# Designing a nanobody against a DUF1638 protein

The target is a bacterial DUF1638 domain-containing protein.

Target sequence: MTESGPCPPTLVVCSVFAAEVEALWQIHWPALRIRVVRSMLHVCPARLGEQLEAIVEEERRSGRGVVLVYGDCYVGMRQLAAQPGVVLTKGANCAELLLGRERYRRDARDGAYFLLPEWAQRGERFFAHELGLDRANARGLMGDLHRLIVYLDTGMLPVPQEKLRAIADYCGLPWESRATPLDCLHSAISEALGRLDESVIAG

Starting nanobody, numbered sequentially along the chain: QVQLVESGGGLVRTGGSLRLSCAASGSINRDHIFKWYRQAPGLQREWIATIIGGDRAKYASSVEGRFTGSRENEETVYLYLNNLEPEDTAVYYCEVLNIRRNLFYWGQGTQVTVSS

This is the structural model for those sequences.
């Protein structure tokens, strides 16, 4: 049987919240394609840009629309999303996508450093390896910019108490876990899908 | 309001298998996902699995490869326990999470006892 109509769009997702997006995808949009991009590039935005550009080109050549489930994560992101059939979710970063604009801005103003579950699983190695900060530099920088580490507990995995304690000690900050419903992430993806569909109608 | 009932526990010999069930009732919907925990006497409750949908699941390292979770429908999940050992003796609990609301409900548990 040949498939009729346009190909379903692809969600292109950062691995840092892939589990959360995959759960929403399976429940609400199981007909869409999903592609997860490995989050190894926190300090190398050019490598992220290259990977995303290649994926977008591949999907577009295949006639598929693309929703980038990302914040404004590198300098080329807006230009990448300006292409026909490509839409970027609205949010500055992954934490804002999870928390929504109001909660993100309020908690950041109060000194929160947001820690996603995938980052927390790496323990203090996240700071040492991924960010390149030894203990002294991490303590100095984190103390200058933040008042506490906020773990975003989506409920999908257990709260990694020992790893969070180790991260907190490494950074010299207290930590807490905050419940993080996925309704804002669901809304951000839905809104982006709606914009993709509207471009087809208008076009 | 969600109510959960676990079943399928029992006494089994080392190397044996069991199938646990978790049945949900009440205000269950598609945004609910199921998790399995266990608690051995004198120990803290241990997460074992999060069942995202169909046969997609994440497992604790202590049970990966031996336990398999699956979701039959919106209201029912299973946990298949294979190659059971005495260390698997515990009360097994089902938890349901509404992922969009971050709301949790627990069952009463079902006893699994593995004899030598």

All structures and outcomes here come from computational prediction, so real binding may differ.

## The CDR3 and CDR1 loops

Q: What does Leu97Tyr do in the binder's CDR3?

A: The modelled interface deteriorates relative to the starting design, our baseline. Leu97 rests against target Gly155, but the mutant has no reliable predicted placement. A bulky ring may be hard to fit so near the target's backbone in this design.

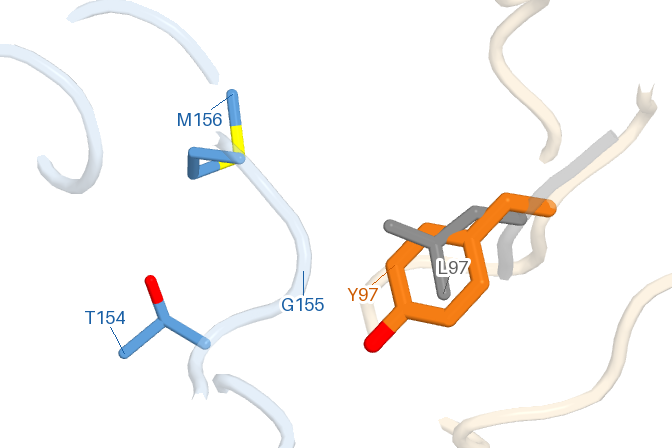
Leu97Tyr near target Thr154, Gly155 and Met156, with the old side chain gray, the new one orange and target residues blue. The close-ups each come from a single predicted structure, whose polar contacts are dashed; some don't hold up in repeat predictions, and the text doesn't count them.

Q: How does Arg30Lys, in CDR1, compare?

A: The modelled interface holds steady, and the baseline stays. Lys30 lies against target Ile27 and His28 as arginine does, but lacks the hydrogen bond to His28. That bond seems dispensable when a long, positively charged side chain remains.

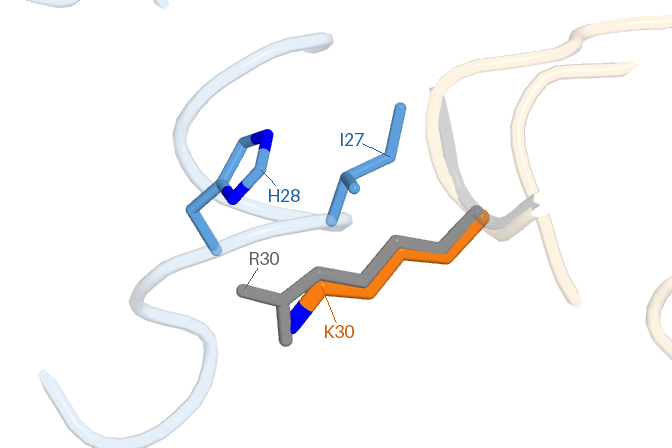
Arg30Lys beside target Ile27 and His28.

Q: What follows from Ile99Tyr in CDR3?

A: This substitution makes the modelled interface deteriorate. Ile99 touches target Leu182, and their backbones share a hydrogen bond. With tyrosine the complex becomes uncertain, perhaps because the ring crowds that close pairing.

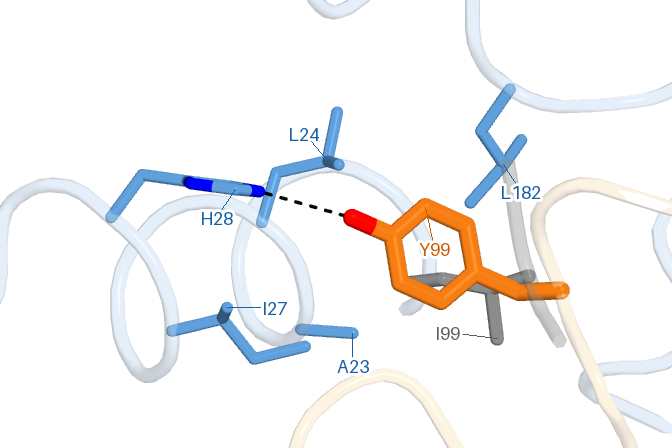
Ile99Tyr among target Leu24, Ile27, His28 and Leu182.

Q: And Ile99Leu?

A: Again the modelled interface deteriorates, and no dependable arrangement emerges. Leucine matches isoleucine in size and greasiness but branches farther from the backbone, so shape probably matters beside target Leu182.

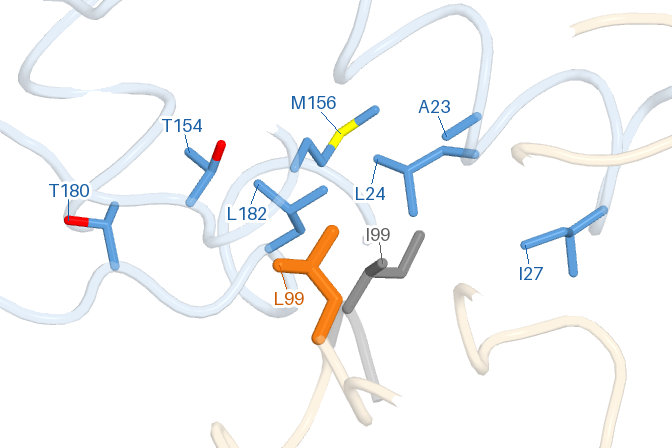
Ile99Leu overlaid on the baseline pose, near target Leu24, Met156 and Leu182.

Q: What happens with Arg101Trp, further along the loop?

A: The modelled interface deteriorates. Arg101 only grazes target Pro181, yet the mutant cannot be placed with confidence. So slight a contact does not explain the result.

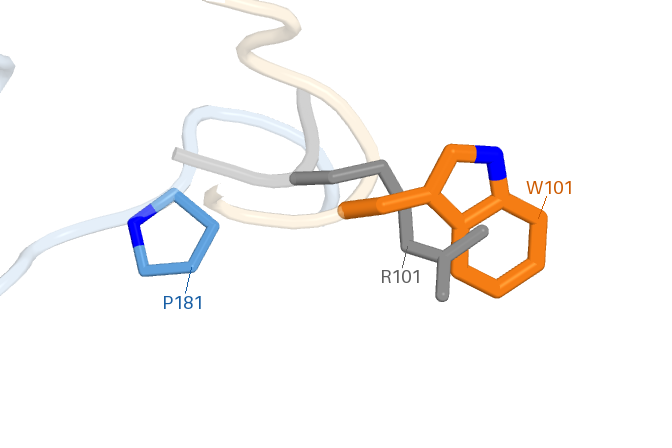
Arg101Trp overlaid on the baseline pose, beside target Pro181.

Q: How does Ile33Arg fare in CDR1?

A: With arginine here, the modelled interface deteriorates. Ile33 sits just within reach of target Ile27 and Met156, whereas the mutant's position is unresolved. These nonpolar neighbours plausibly make a poor home for a charge.

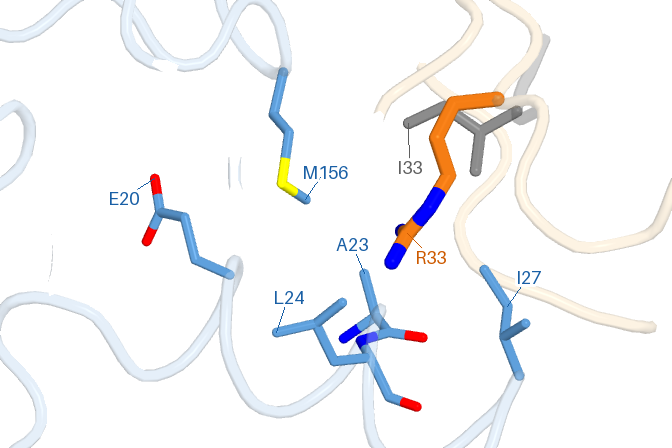
Ile33Arg overlaid on the baseline pose, near target Glu20, Ile27 and Met156.

Q: What does Ile99Asp do?

A: The modelled interface deteriorates, leaving no trustworthy complex. Aspartate offers a charge where isoleucine gives target Leu182 a hydrophobic partner. Tyrosine, leucine and aspartate could all make the backbone hydrogen bond in principle, which suggests that isoleucine's particular fit holds the loop in place.

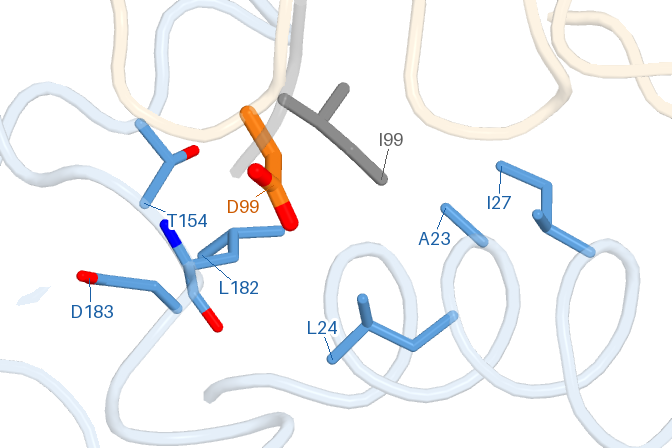
Ile99Asp overlaid on the baseline pose, near target Leu24, Leu182 and Asp183.

Q: What about Arg30Ser?

A: Here the modelled interface deteriorates, and the starting design remains the baseline. Arg30 reaches target Ile27 and His28, but the serine mutant finds no convincing position. Since lysine is tolerated, length or positive charge is probably what serine lacks.

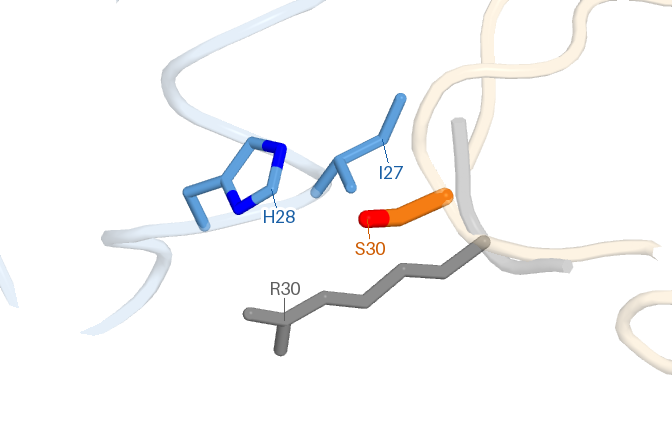
Arg30Ser overlaid on the baseline pose, beside target Ile27 and His28.

## The CDR2 and CDR3 loops

Q: What comes of Arg56Phe + Arg100Lys, in CDR2 and CDR3 respectively?

A: The modelled interface improves greatly, making this mutant the baseline. Arg56 forms a salt bridge with target Glu22, whereas Phe56 lies against Glu22 and Gln26, whose side-chain carbons can support a ring. Lys100 keeps arginine's contacts with target Asp183 and His186 and exchanges Leu24 for His28.

Nearby, binder Ile33 settles onto target Met156, and binder Ile52 shifts from Met156 to Gln26 and Ile27. Binder Thr50 loses its hydrogen bond to the Met156 backbone. Neither substitution is tested alone, so the credit belongs to the pair.

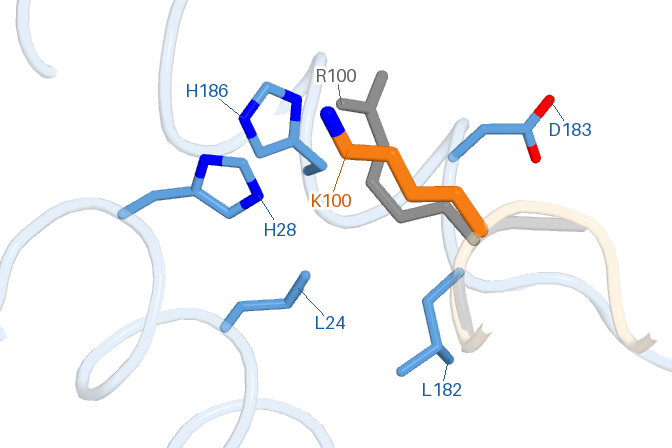
Arg100Lys among target Leu24, His28, Asp183 and His186.

Q: How does Lys58Tyr change things in CDR2?

A: The modelled interface improves, and Tyr58 is carried forward. In the baseline, Lys58 makes a salt bridge with target Glu22. Tyrosine hydrogen-bonds to Glu22 instead and also contacts target Ala19 and Met156, so it likely helps by serving both polar and nonpolar neighbours. Binder Thr50 and Ile52 regain their contacts with Met156, while binder Asn102 loses touch with target Thr180.

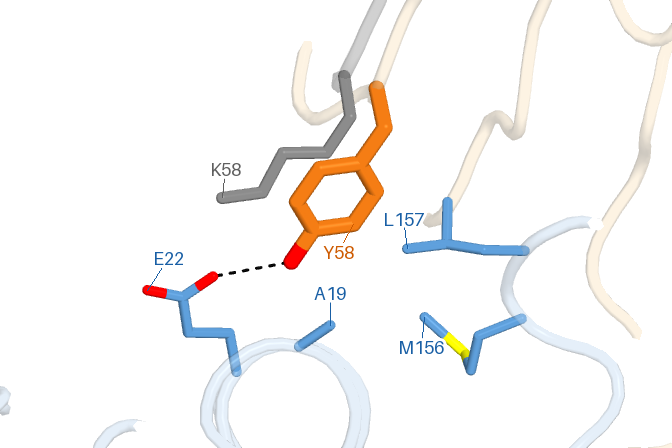
Lys58Tyr among target Ala19, Glu22, Met156 and Leu157.

Q: What is the effect of Phe56Ile + Asn102Glu?

A: Little changes in the modelled interface, so neither is kept. Ile56 contacts target Trp25 and Gln26, where phenylalanine contacts Glu22 and Gln26. Glu102 stays against target Ala179 and Pro181 but lacks asparagine's hydrogen bond to the Asp153 backbone. Binder Lys100 gains one to target His28. Both positions may be tolerant, or opposing effects may cancel.

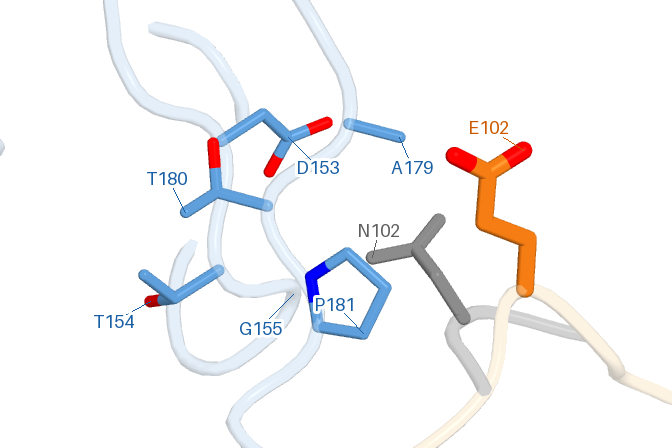
Asn102Glu near target Asp153, Thr154, Ala179 and Pro181.

Q: What does Lys100Trp bring?

A: The modelled interface is about as good as before, and Lys100 stays. Tryptophan retains the contacts with target His28, Asp183 and His186 and adds Leu24 and Leu182. Binder Arg30 gains a hydrogen bond to the target's Ile27 backbone, while binder Ile52 leaves Met156. Covering more surface does not necessarily make a better design.

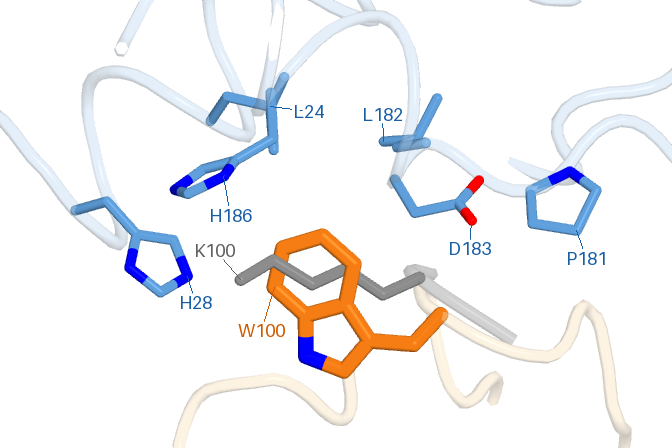
Lys100Trp among target Leu24, His28, Leu182, Asp183 and His186.

Q: How does Leu97Tyr behave on the present baseline?

A: This time the modelled interface is essentially unchanged, and Leu97 is retained. Either side chain rests on target Gly155. Binder Lys100 gains a hydrogen bond to target His28, while binder Asn102 loses Pro181 and its bond to the Asp153 backbone. A better-anchored design may absorb a substitution that unsettles the starting one.

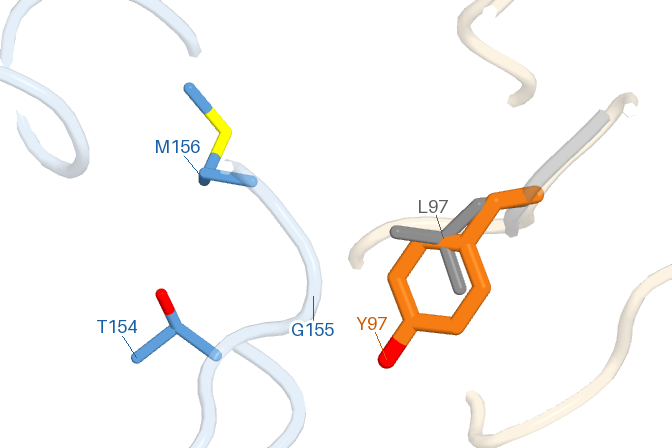
Leu97Tyr near target Thr154, Gly155 and Met156.

Q: What results from Gly53Ser in CDR2?

A: The modelled interface improves, so Ser53 joins the baseline. Serine, like glycine, only brushes target Gln26, and binder Ile52 loses its contact with that residue. The contacts do not explain the gain, though serine might help by restricting the loop's flexibility.

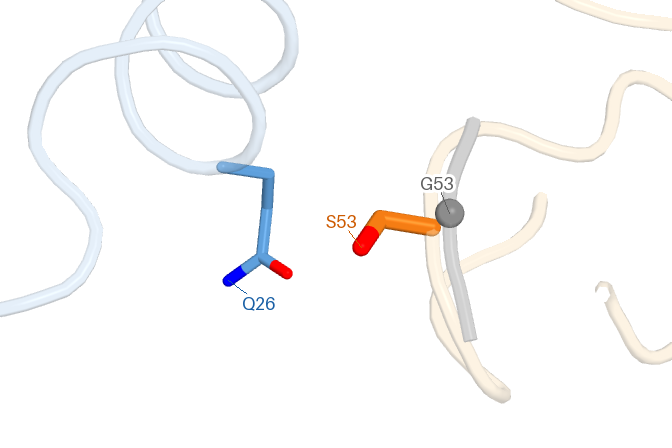
Gly53Ser beside target Gln26.

## The CDR1 and CDR2 loops

Q: How does Arg30Trp + Tyr58Met fare?

A: The modelled interface deteriorates sharply. Trp30 only skims target Ile27, giving up arginine's packing and hydrogen bond with His28. Tyr58, which in this baseline touches target Ala19 and Leu157 and bonds to Glu22, gives way to a methionine contacting just Met156 and Leu157. Binder Asn102 also loses a hydrogen bond to the target's Thr154 backbone. Either substitution, or both, could be responsible.

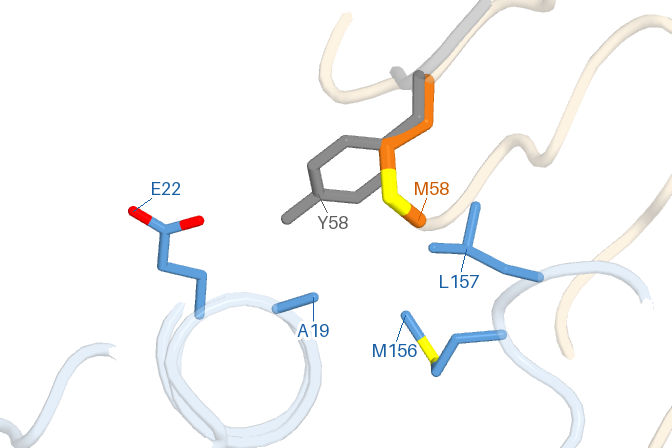
Tyr58Met among target Ala19, Glu22, Met156 and Leu157.

Q: What happens with Lys35Asn + Phe56Leu?

A: A large deterioration of the modelled interface follows, with no credible placement of the binder. In the baseline, Lys35 hydrogen-bonds to the backbone of target Gly155, and Phe56 covers target Glu22, Trp25 and Gln26. Asparagine may be too short to make that bond, and leucine lacks a flat ring. The earlier tolerance of Ile56 points tentatively to position 35, but neither substitution is isolated.

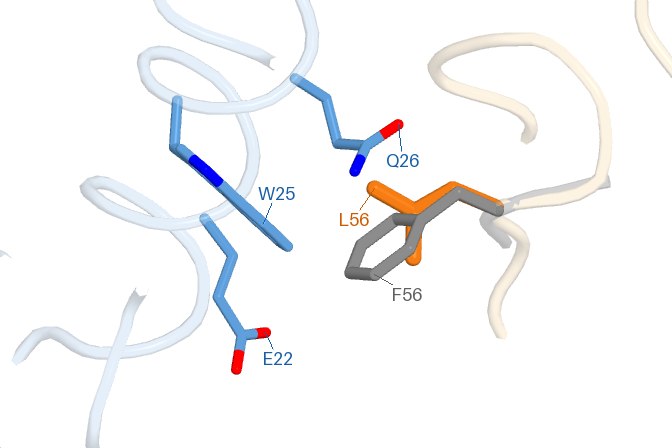
Phe56Leu overlaid on the baseline pose, beside target Glu22, Trp25 and Gln26.

Q: What does Ile33Val + Ile52Trp do?

A: The modelled interface deteriorates markedly. The shorter Val33 loses target Met156 and scarcely reaches Ile27. Trp52 keeps target Ala23 and Met156 but drops Ile27. Binder Arg30 stops packing on target His28 and binder Phe56 leaves Glu22, although Arg30 gains a bond to the Ile27 backbone and binder Thr50 now packs against Met156. Shrinking one side chain while enlarging the other seems to upset their fit.

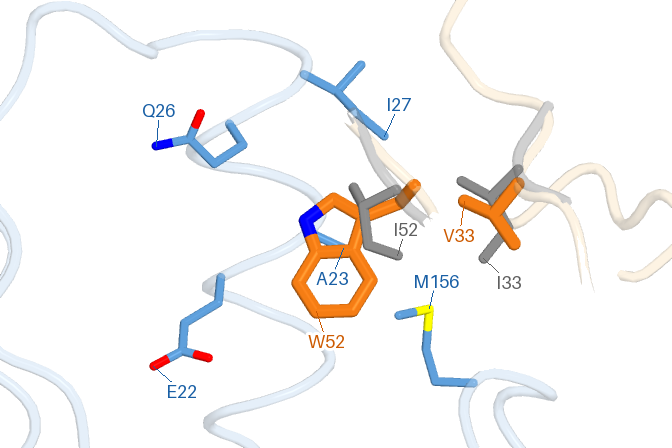
Ile33Val + Ile52Trp among target Ala23, Gln26, Ile27 and Met156.

## What the target asks of a binder

The best design carries Gly53Ser + Arg56Phe + Lys58Tyr + Arg100Lys. Its modelled interface is confidently predicted and greatly improved over the start.

Its sequence: QVQLVESGGGLVRTGGSLRLSCAASGSINRDHIFKWYRQAPGLQREWIATIISGDFAYYASSVEGRFTGSRENEETVYLYLNNLEPEDTAVYYCEVLNIKRNLFYWGQGTQVTVSS

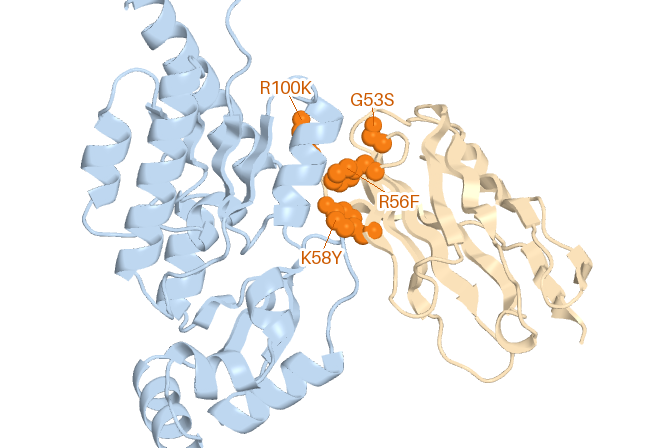
The final complex, with the target pale blue, the binder pale orange and side chains that differ from the start as orange spheres.

Along the target's helical surface from Ala19 to His28, the predictions favor a hydrophobic residue at binder position 56, a ring that can hydrogen-bond to Glu22 at 58, and a long, positive side chain at 30, with binder Asp31 also bonding to His28. They prefer serine to glycine at 53 and support keeping isoleucine at 33 and 52, against target Met156.

The target's loop from Thr154 to Pro158 offers backbone hydrogen bonds to binder Lys35, Thr50 and Asn102, and packing to binder Trp47, Leu97 and Phe104. Beside target Leu182, isoleucine is favored at binder position 99, while lysine or tryptophan serves at 100, facing target Asp183 and His186.

The predictions argue against tyrosine, leucine or aspartate at 99, serine at 30, arginine at 33 and tryptophan at 101, though these are tested only on the starting design. They also disfavor the pairs Arg30Trp + Tyr58Met, Lys35Asn + Phe56Leu and Ile33Val + Ile52Trp.